The binder covers a largely hydrophobic surface of a JAB domain-containing protein from Bacteroidales, formed by several strands, neighboring helices and loops, and the target's N-terminal helix. The binder is a helical miniprotein of 83 residues.

Target sequence: MKKILDKIFNSSAQAAQPKSDEKNYRKRQVGTRDDVDSYLIDEKEPAPTAIIYQSELDYLSRCILDYPDIETGGQLFGFWTNQGVPVVLYVIGPGRHANHQQSFFNQDSDYLMTVGNELLNRYGLCHIGEWHSHHQLGLARPSGHDARTMHNGLIRIPQRRLLLCIGNYRNGRSTINPYNFHENDLHGYADALWQIIEMDSPFRSIADRELNDILIHPITNSPRHGDNRLLQISSVEHESQPEKKIRIPASYWIAQEGNLTVLKSMLQLTRNVTATNDIDAQADESGIVQFHICQKNIDIRFSQNFPSVCPEIYVKGQKIQPDAIWNTPTDNSEIYSSYEIWLSQLFINK

Starting binder sequence: MKKVKEIKDSILRKVIKVVVELLILKQYGEPAPKLLFGSPEEAKKELREFIKELEEAKKSADKEEAEELEELIEEIKEIIKKI

Backbone model:
Amino acid sequence: MKKILDKIFNSSAQAAQPKSDEKNYRKRQVGTRDDVDSYLIDEKEPAPTAIIYQSELDYLSRCILDYPDIETGGQLFGFWTNQGVPVVLYVIGPGRHANHQQSFFNQDSDYLMTVGNELLNRYGLCHIGEWHSHHQLGLARPSGHDARTMHNGLIRIPQRRLLLCIGNYRNGRSTINPYNFHENDLHGYADALWQIIEMDSPFRSIADRELNDILIHPITNSPRHGDNRLLQISSVEHESQPEKKIRIPASYWIAQEGNLTVLKSMLQLTRNVTATNDIDAQADESGIVQFHICQKNIDIRFSQNFPSVCPEIYVKGQKIQPDAIWNTPTDNSEIYSSYEIWLSQLFINK
Amino acid sequence: MKKVKEIKDSILRKVIKVVVELLILKQYGEPAPKLLFGSPEEAKKELREFIKELEEAKKSADKEEAEELEELIEEIKEIIKKI
């Protein structure tokens, strides 16, 4: 136990160096403390943000860069604040016996248990969630399977919250974004925004040194970050910053205020109408959103001209022309009702 | 009484959380995210309560266990002085 608490606390003396212009710039950029406050953190809901140290974000990048063409993953350790915000203090990658595939990743359970027990016993670090990459597939969000796995896990564990981080690889760079789950929100999760502490975790060097004999580190030595989803200043344009994560074109309908909520409602309606929960909201390389109905191989795609035009339907990759009338909405408040009427025409006329 | 090791491990996790929250508040500077953390004054109060719980656990600890608890108590006291 010797001096772990003192070593953690003394890290603050080294932190004094980076507190200058960069922290002040991010606070002004994140004038969105009001945005976080407007989400009102509720003990019965997933938190809208997640906190991570730069060293852990860098480590995740190195892990993802090791496996650009197949899935990889690992575990997240830290704690939950009293308001239910996850704080990521230490990350591990895959063990030697992890199963890496193009469409799934299985953990090395022996590696997990061994390292997790040491982290808990030595440092009091709790397991708070997991991460894995969707590599080059461009799926930035959890799949329906990922979400069901998290919800099923919450039924079986005493913890009421889980953090899932989804990684991607594109053009030699990695992204990784947080998704907060709560046992009371069995139908969804929060697209959390990162709050990055631009310093090393107080546990990174200590745990790496003391657990050197059992840890397996990524081969890649340097991180290469893409655009992660960060807490943003809604009134200031900082589009040239590489840490900014909005990749959706401003002209695309989902970028407009309120339309993400409409998309979530449309997704739930689609699950109800098709009588299946196995539907994923996906984005392609251009950021165009679609619903993928996994068992039927049906895609409902929202083109760049949506909602001025109806959604596009593909069956096994072939675009079809449905016999359904699209009532073009006149404003955002009509998009859901237009979709509801259009969707019902497709499934009533079987 | 519960096992002394379980009490020590539970309190250690709570102490680590408080100490890291204090570190994050300092690293963020002002304004710290009030939604996420308490104040340094509240942290001192919590740390003192943890000391009281550890001192109570010492009463049922064997010699080796009591030495481990006293080491943790001393570390917490040093942190309080630095806040």

Binder helix 1 supplies most of the starting interface, running from target Met1 and Leu5 across Phe79 to Ile197. Helix 2 meets target Ile51 and Val85, and helix 4 lies against target Leu5 and Phe9. None of these binders has been made or assayed, so all structures and outcomes are computed. Each design derives from the best so far, called the parent sequence.

## Design 1: position 33

Alanine in place of Pro33 is predicted to be neutral. Neither residue holds a lasting contact with the target from this helix 2 position, and the parent sequence is retained.

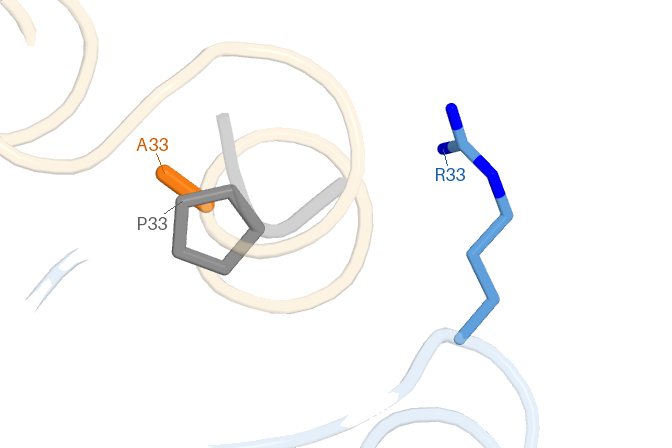
Alanine (orange) in place of binder Pro33 (gray), with target Arg33 (blue). Dashes in these pictures mark polar contacts in a single prediction; some don't hold up in repeat predictions, and the text doesn't count them.

## Design 2: position 28

With leucine in place of Tyr28, predicted binding is improved, and the replacement is carried forward. The smaller helix 1 side chain still meets target Gln195 but leaves Ile197. The binder shifts, and its Leu35 gains contact with target Ile51 and a backbone hydrogen bond to Thr81, so the benefit may be indirect.

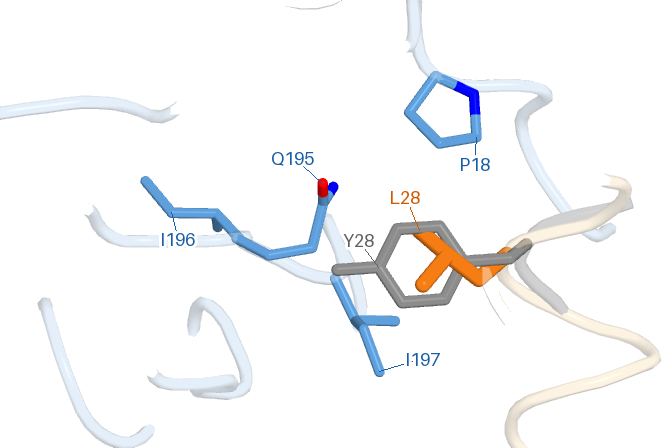
Leucine in place of Tyr28, with target Gln195 and Ile197.

## Design 3: position 72

Tyrosine in place of Leu72, in helix 4, leaves predicted binding unchanged and is not kept. Leucine grazes target Leu5, whereas tyrosine rests against Phe9. Binder Glu71 loses its salt bridge to target Lys2, perhaps offsetting the new aromatic contact.

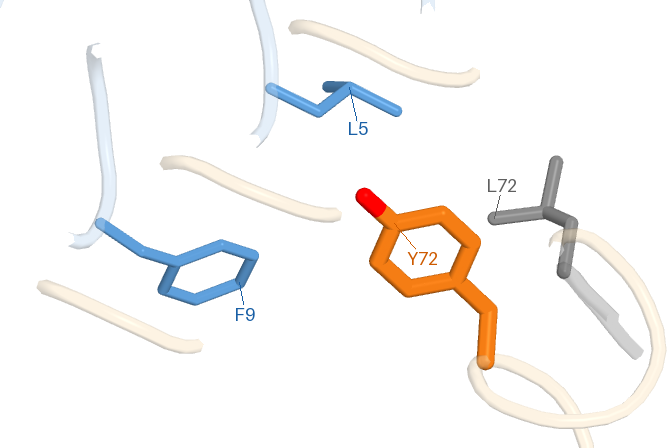
Tyrosine in place of Leu72, with target Leu5 and Phe9.

## Design 4: position 20

Tyrosine in place of Val20 is strongly disfavored by the calculation, so valine stays. In mid-helix 1, valine sits among target Phe79, Leu89 and Phe203. Tyrosine keeps both phenylalanines but loses Leu89 as the binder moves, suggesting that its ring is too bulky for this hydrophobic site.

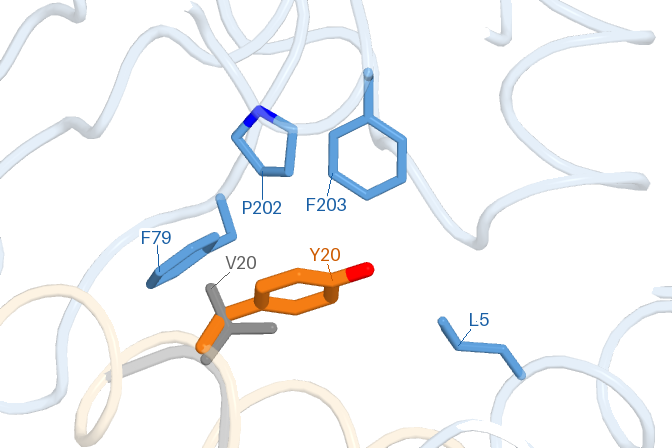
Tyrosine in place of Val20, with target Phe79 and Phe203.

## Design 5: positions 26, 30, 34 and 82

Leucine in place of Lys26, lysine in place of Glu30, and isoleucine in place of both Lys34 and Lys82 are together predicted to be deleterious, and are dropped. Leu26 reaches target Ala16 and Ile82 maintains contact with target Phe9, but binder Leu35 loses its hold on target Ile51 and Thr81. That loss may matter, although no single replacement can be blamed.

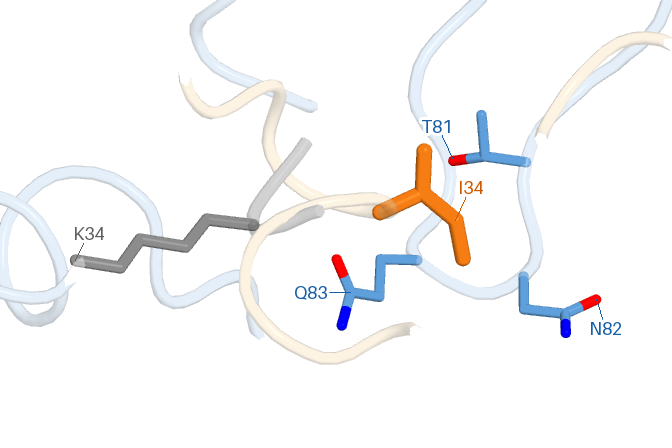
Isoleucine in place of Lys34, with target Thr81, Asn82 and Gln83.

## Design 6: position 12

The design with phenylalanine in place of Leu12 is expected to be a much stronger binder and becomes the parent sequence. Leucine, in helix 1, contacts target Met1, while phenylalanine reaches Ile4, Arg122, Tyr123 and Gly124. The broad ring plausibly bridges the target's N-terminal helix and the helix ending at Tyr123. Binder Leu28 also picks up target Ile197.

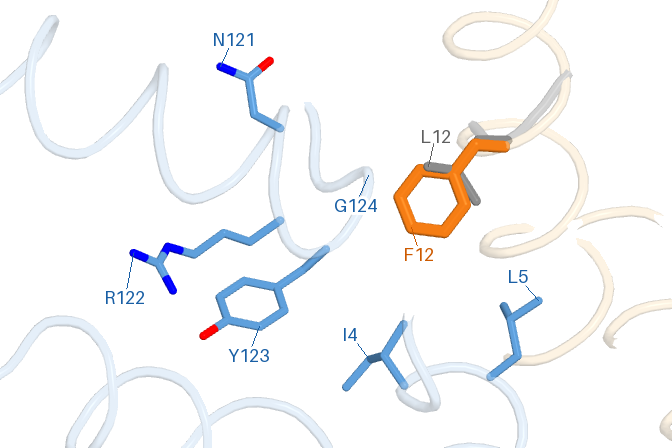
Phenylalanine in place of Leu12, with target Ile4, Arg122, Tyr123 and Gly124.

## Design 7: position 27

Histidine in place of Gln27 reduces predicted binding, and the parent sequence stands. Both helix 1 residues lie against target Ile197 and Met199, but only glutamine touches and hydrogen-bonds to Tyr53. Losing that interaction without compensation may explain the decline.

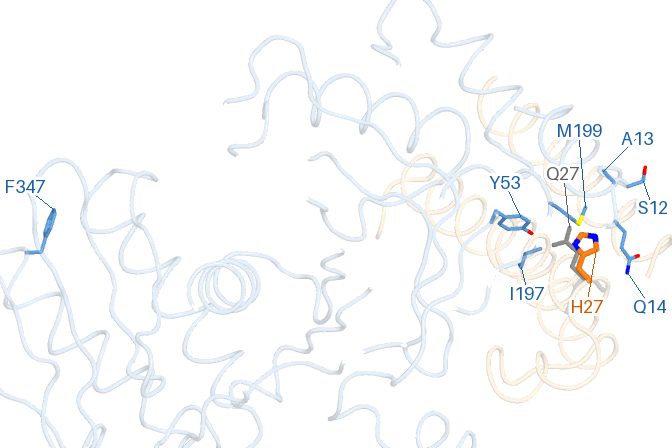
Histidine in place of Gln27, with target Tyr53, Ile197 and Met199.

## Design 8: positions 25, 27, 30 and 42

Phenylalanine in place of Leu25, histidine in place of Gln27, and aspartate in place of both Glu30 and Glu42 are jointly predicted to be neutral, and are not adopted. His27 gives up target Tyr53 but hydrogen-bonds to the backbone of Glu198. In helix 3, the shorter Asp42 withdraws from target Arg33 and the like-charged Asp34. Either effect might offset the lost bond; binder residues 25 and 30 remain unengaged.

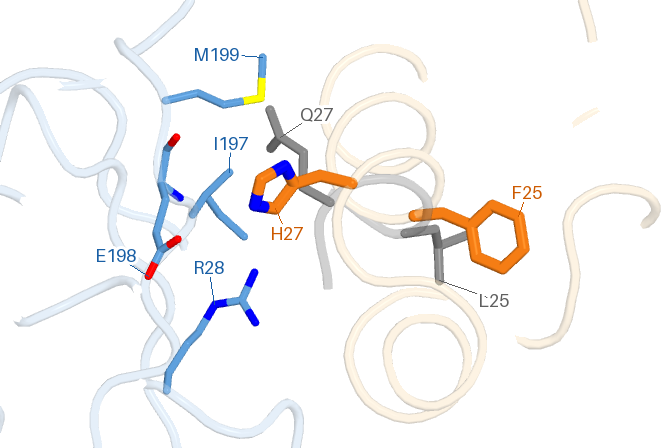
Histidine in place of Gln27 and phenylalanine in place of Leu25, with target Ile197, Glu198 and Met199.

## Design 9: position 12

Lysine in place of Phe12 is expected to give a weaker binder, so phenylalanine is kept. Lysine retains none of the ring's contacts, and binder Val15 and Ile16 part from target Leu5. A flexible, charged chain appears to be a poor substitute for a broad nonpolar face.

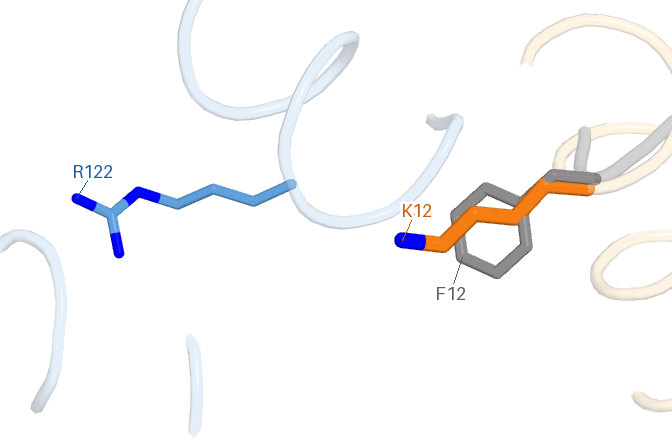
Lysine in place of Phe12, with target Arg122.

## Design 10: position 28

Glutamine in place of Leu28 is predicted to be highly deleterious and is discarded. Leucine lies against target Gln195 and Ile197, where a polar amide may be unsuitable. The calculation cannot place this variant reliably, however, so there are no new contacts to support that explanation.

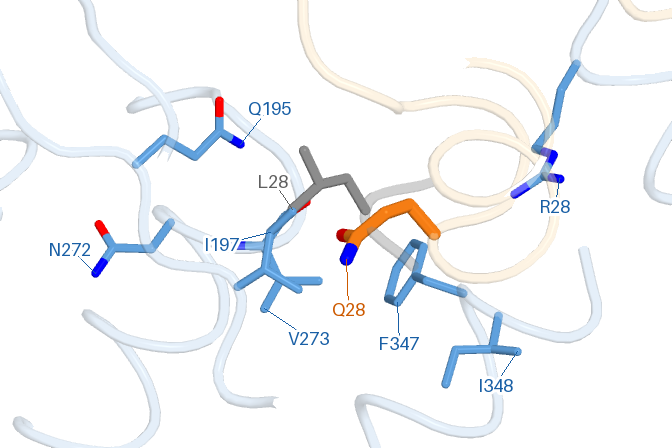
Glutamine in place of Leu28, overlaid on the parent's pose, with target Gln195 and Ile197.

## Design 11: positions 25, 31, 34 and 79

With tyrosine in place of both Leu25 and Lys34, histidine in place of Pro31 and methionine in place of Ile79, predicted binding is unchanged, as is the parent sequence. Met79 covers target Leu5 and Phe9 as isoleucine does, consistent with a conservative hydrophobic exchange. Binder His31 and Tyr34 only brush the target, and Tyr25 finds no lasting partner.

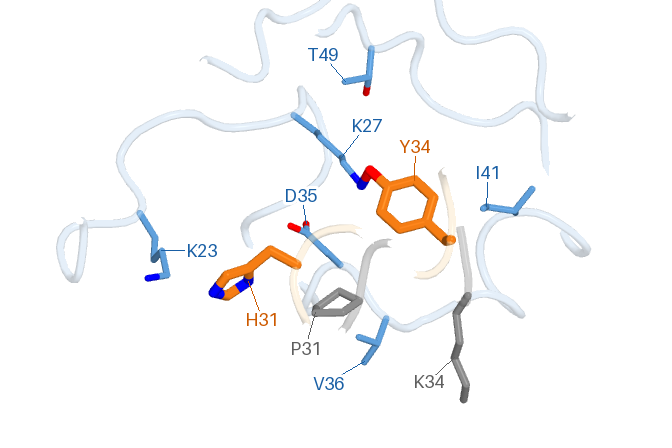
Tyrosine in place of Lys34 and histidine in place of Pro31, with target Asp35, Val36 and Thr49.

## Design 12: positions 13, 20, 31 and 71

Methionine in place of Arg13, leucine in place of Val20, aspartate in place of Pro31 and alanine in place of Glu71 are disfavored by the calculation as a set, and none is kept. The binder adopts a different pose. Its Met13 lacks arginine's contact with target Leu120, its Asp31 reaches target Ile233, and its Leu20 keeps valine's partners. Extra bulk at position 20 could contribute, but the effects cannot be separated.

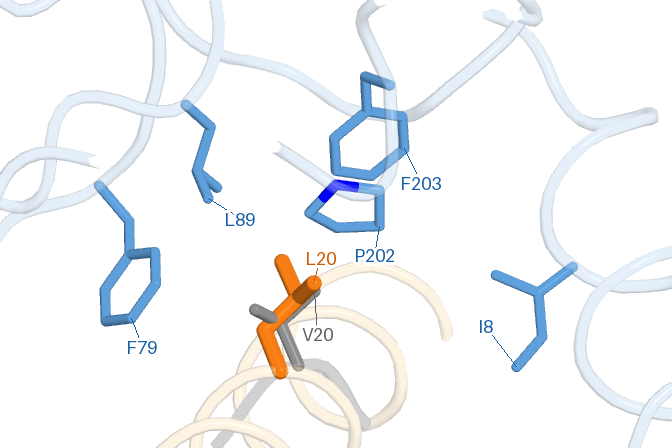
Leucine in place of Val20, with target Phe79, Leu89 and Phe203.

## Design 13: positions 25, 27, 33 and 37

Isoleucine in place of Leu25, histidine in place of Gln27, alanine in place of Pro33 and valine in place of Phe37 are together predicted to be beneficial, and all enter the parent sequence. In helix 2, Val37 keeps target Thr81 but releases Ile51, while binder Leu36 gains target Thr49, Gln195 and a backbone hydrogen bond to Thr81. His27 trades target Tyr53 for Glu198, and binder residues 25 and 33 stay unengaged.

The smaller Val37 may let helix 2 settle closer. In earlier parent sequences, His27 alone is disfavored and Ala33 alone is neutral, but no design isolates Val37 or Ile25, so the credit belongs to the combination.

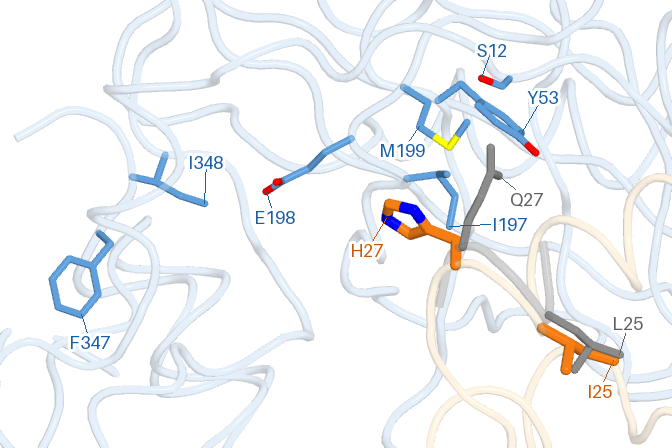
Histidine in place of Gln27 and isoleucine in place of Leu25, with target Tyr53, Ile197, Glu198 and Met199.

## Design 14: position 34

With leucine in place of Lys34, predicted binding is reduced, and lysine remains. Both residues merely skim target Gln83, and binder Ile24 even gains target Tyr53 and Val87. The contacts do not explain this result.

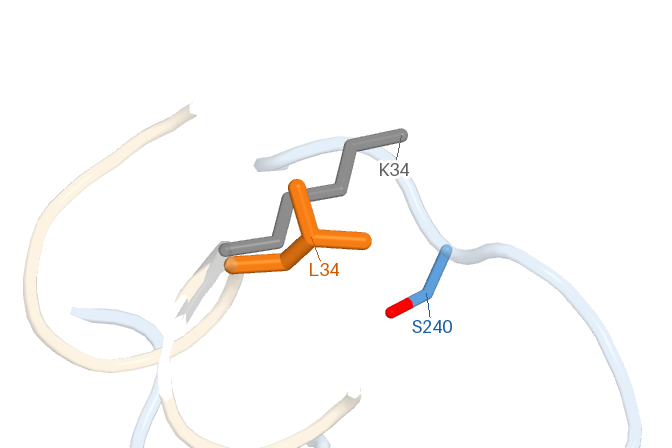
Leucine in place of Lys34, with target Ser240.

## Design 15: position 36

Methionine in place of Leu36 is predicted to be neutral and is not retained. It exchanges target Thr49 for Val85 while preserving Ile51, Gln195 and the backbone hydrogen bond to Thr81. Either nonpolar chain seems to suit these strands.

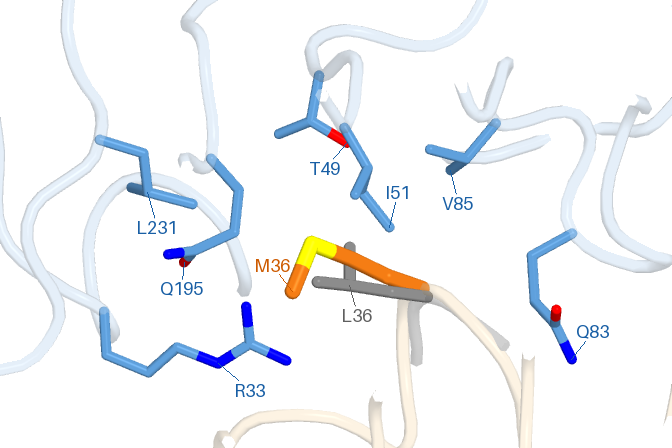
Methionine in place of Leu36, with target Thr49, Ile51, Val85 and Gln195.

## What the predictions favor

Design 13 is the best overall and is expected to be a much stronger binder than the starting sequence. It carries Phe12, Ile25, His27, Leu28, Ala33 and Val37.

Final binder sequence: MKKVKEIKDSIFRKVIKVVVELLIIKHLGEPAAKLLVGSPEEAKKELREFIKELEEAKKSADKEEAEELEELIEEIKEIIKKI

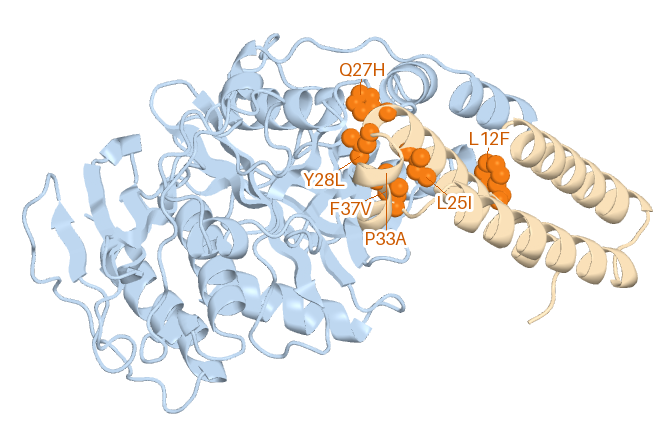
The final complex, with the target pale blue, the binder pale orange and side chains that differ from the start shown as orange spheres.

The predictions favor a binder whose helix 1 presents nonpolar side chains of suitable size. Phenylalanine is preferred at position 12, although its partners vary with the pose and it rests on target Met1 in the final complex. Compact valine suits position 20, among target Phe79, Leu89 and Phe203, and leucine suits position 28, beside target Gln195 and Ile197. Binder Arg13 adds contact with target Leu120, and binder Lys17 hydrogen-bonds to target Asn82. Beyond this helix, leucine or methionine at position 36 covers target Ile51 and forms a backbone hydrogen bond to Thr81, while a hydrophobic residue at position 79 covers target Phe9.

The calculation argues against lysine at binder position 12, tyrosine at 20, glutamine at 28 and leucine at 34. Histidine at 27 is accepted only alongside other replacements; as a lone change, it fares worse than the glutamine that hydrogen-bonds to target Tyr53.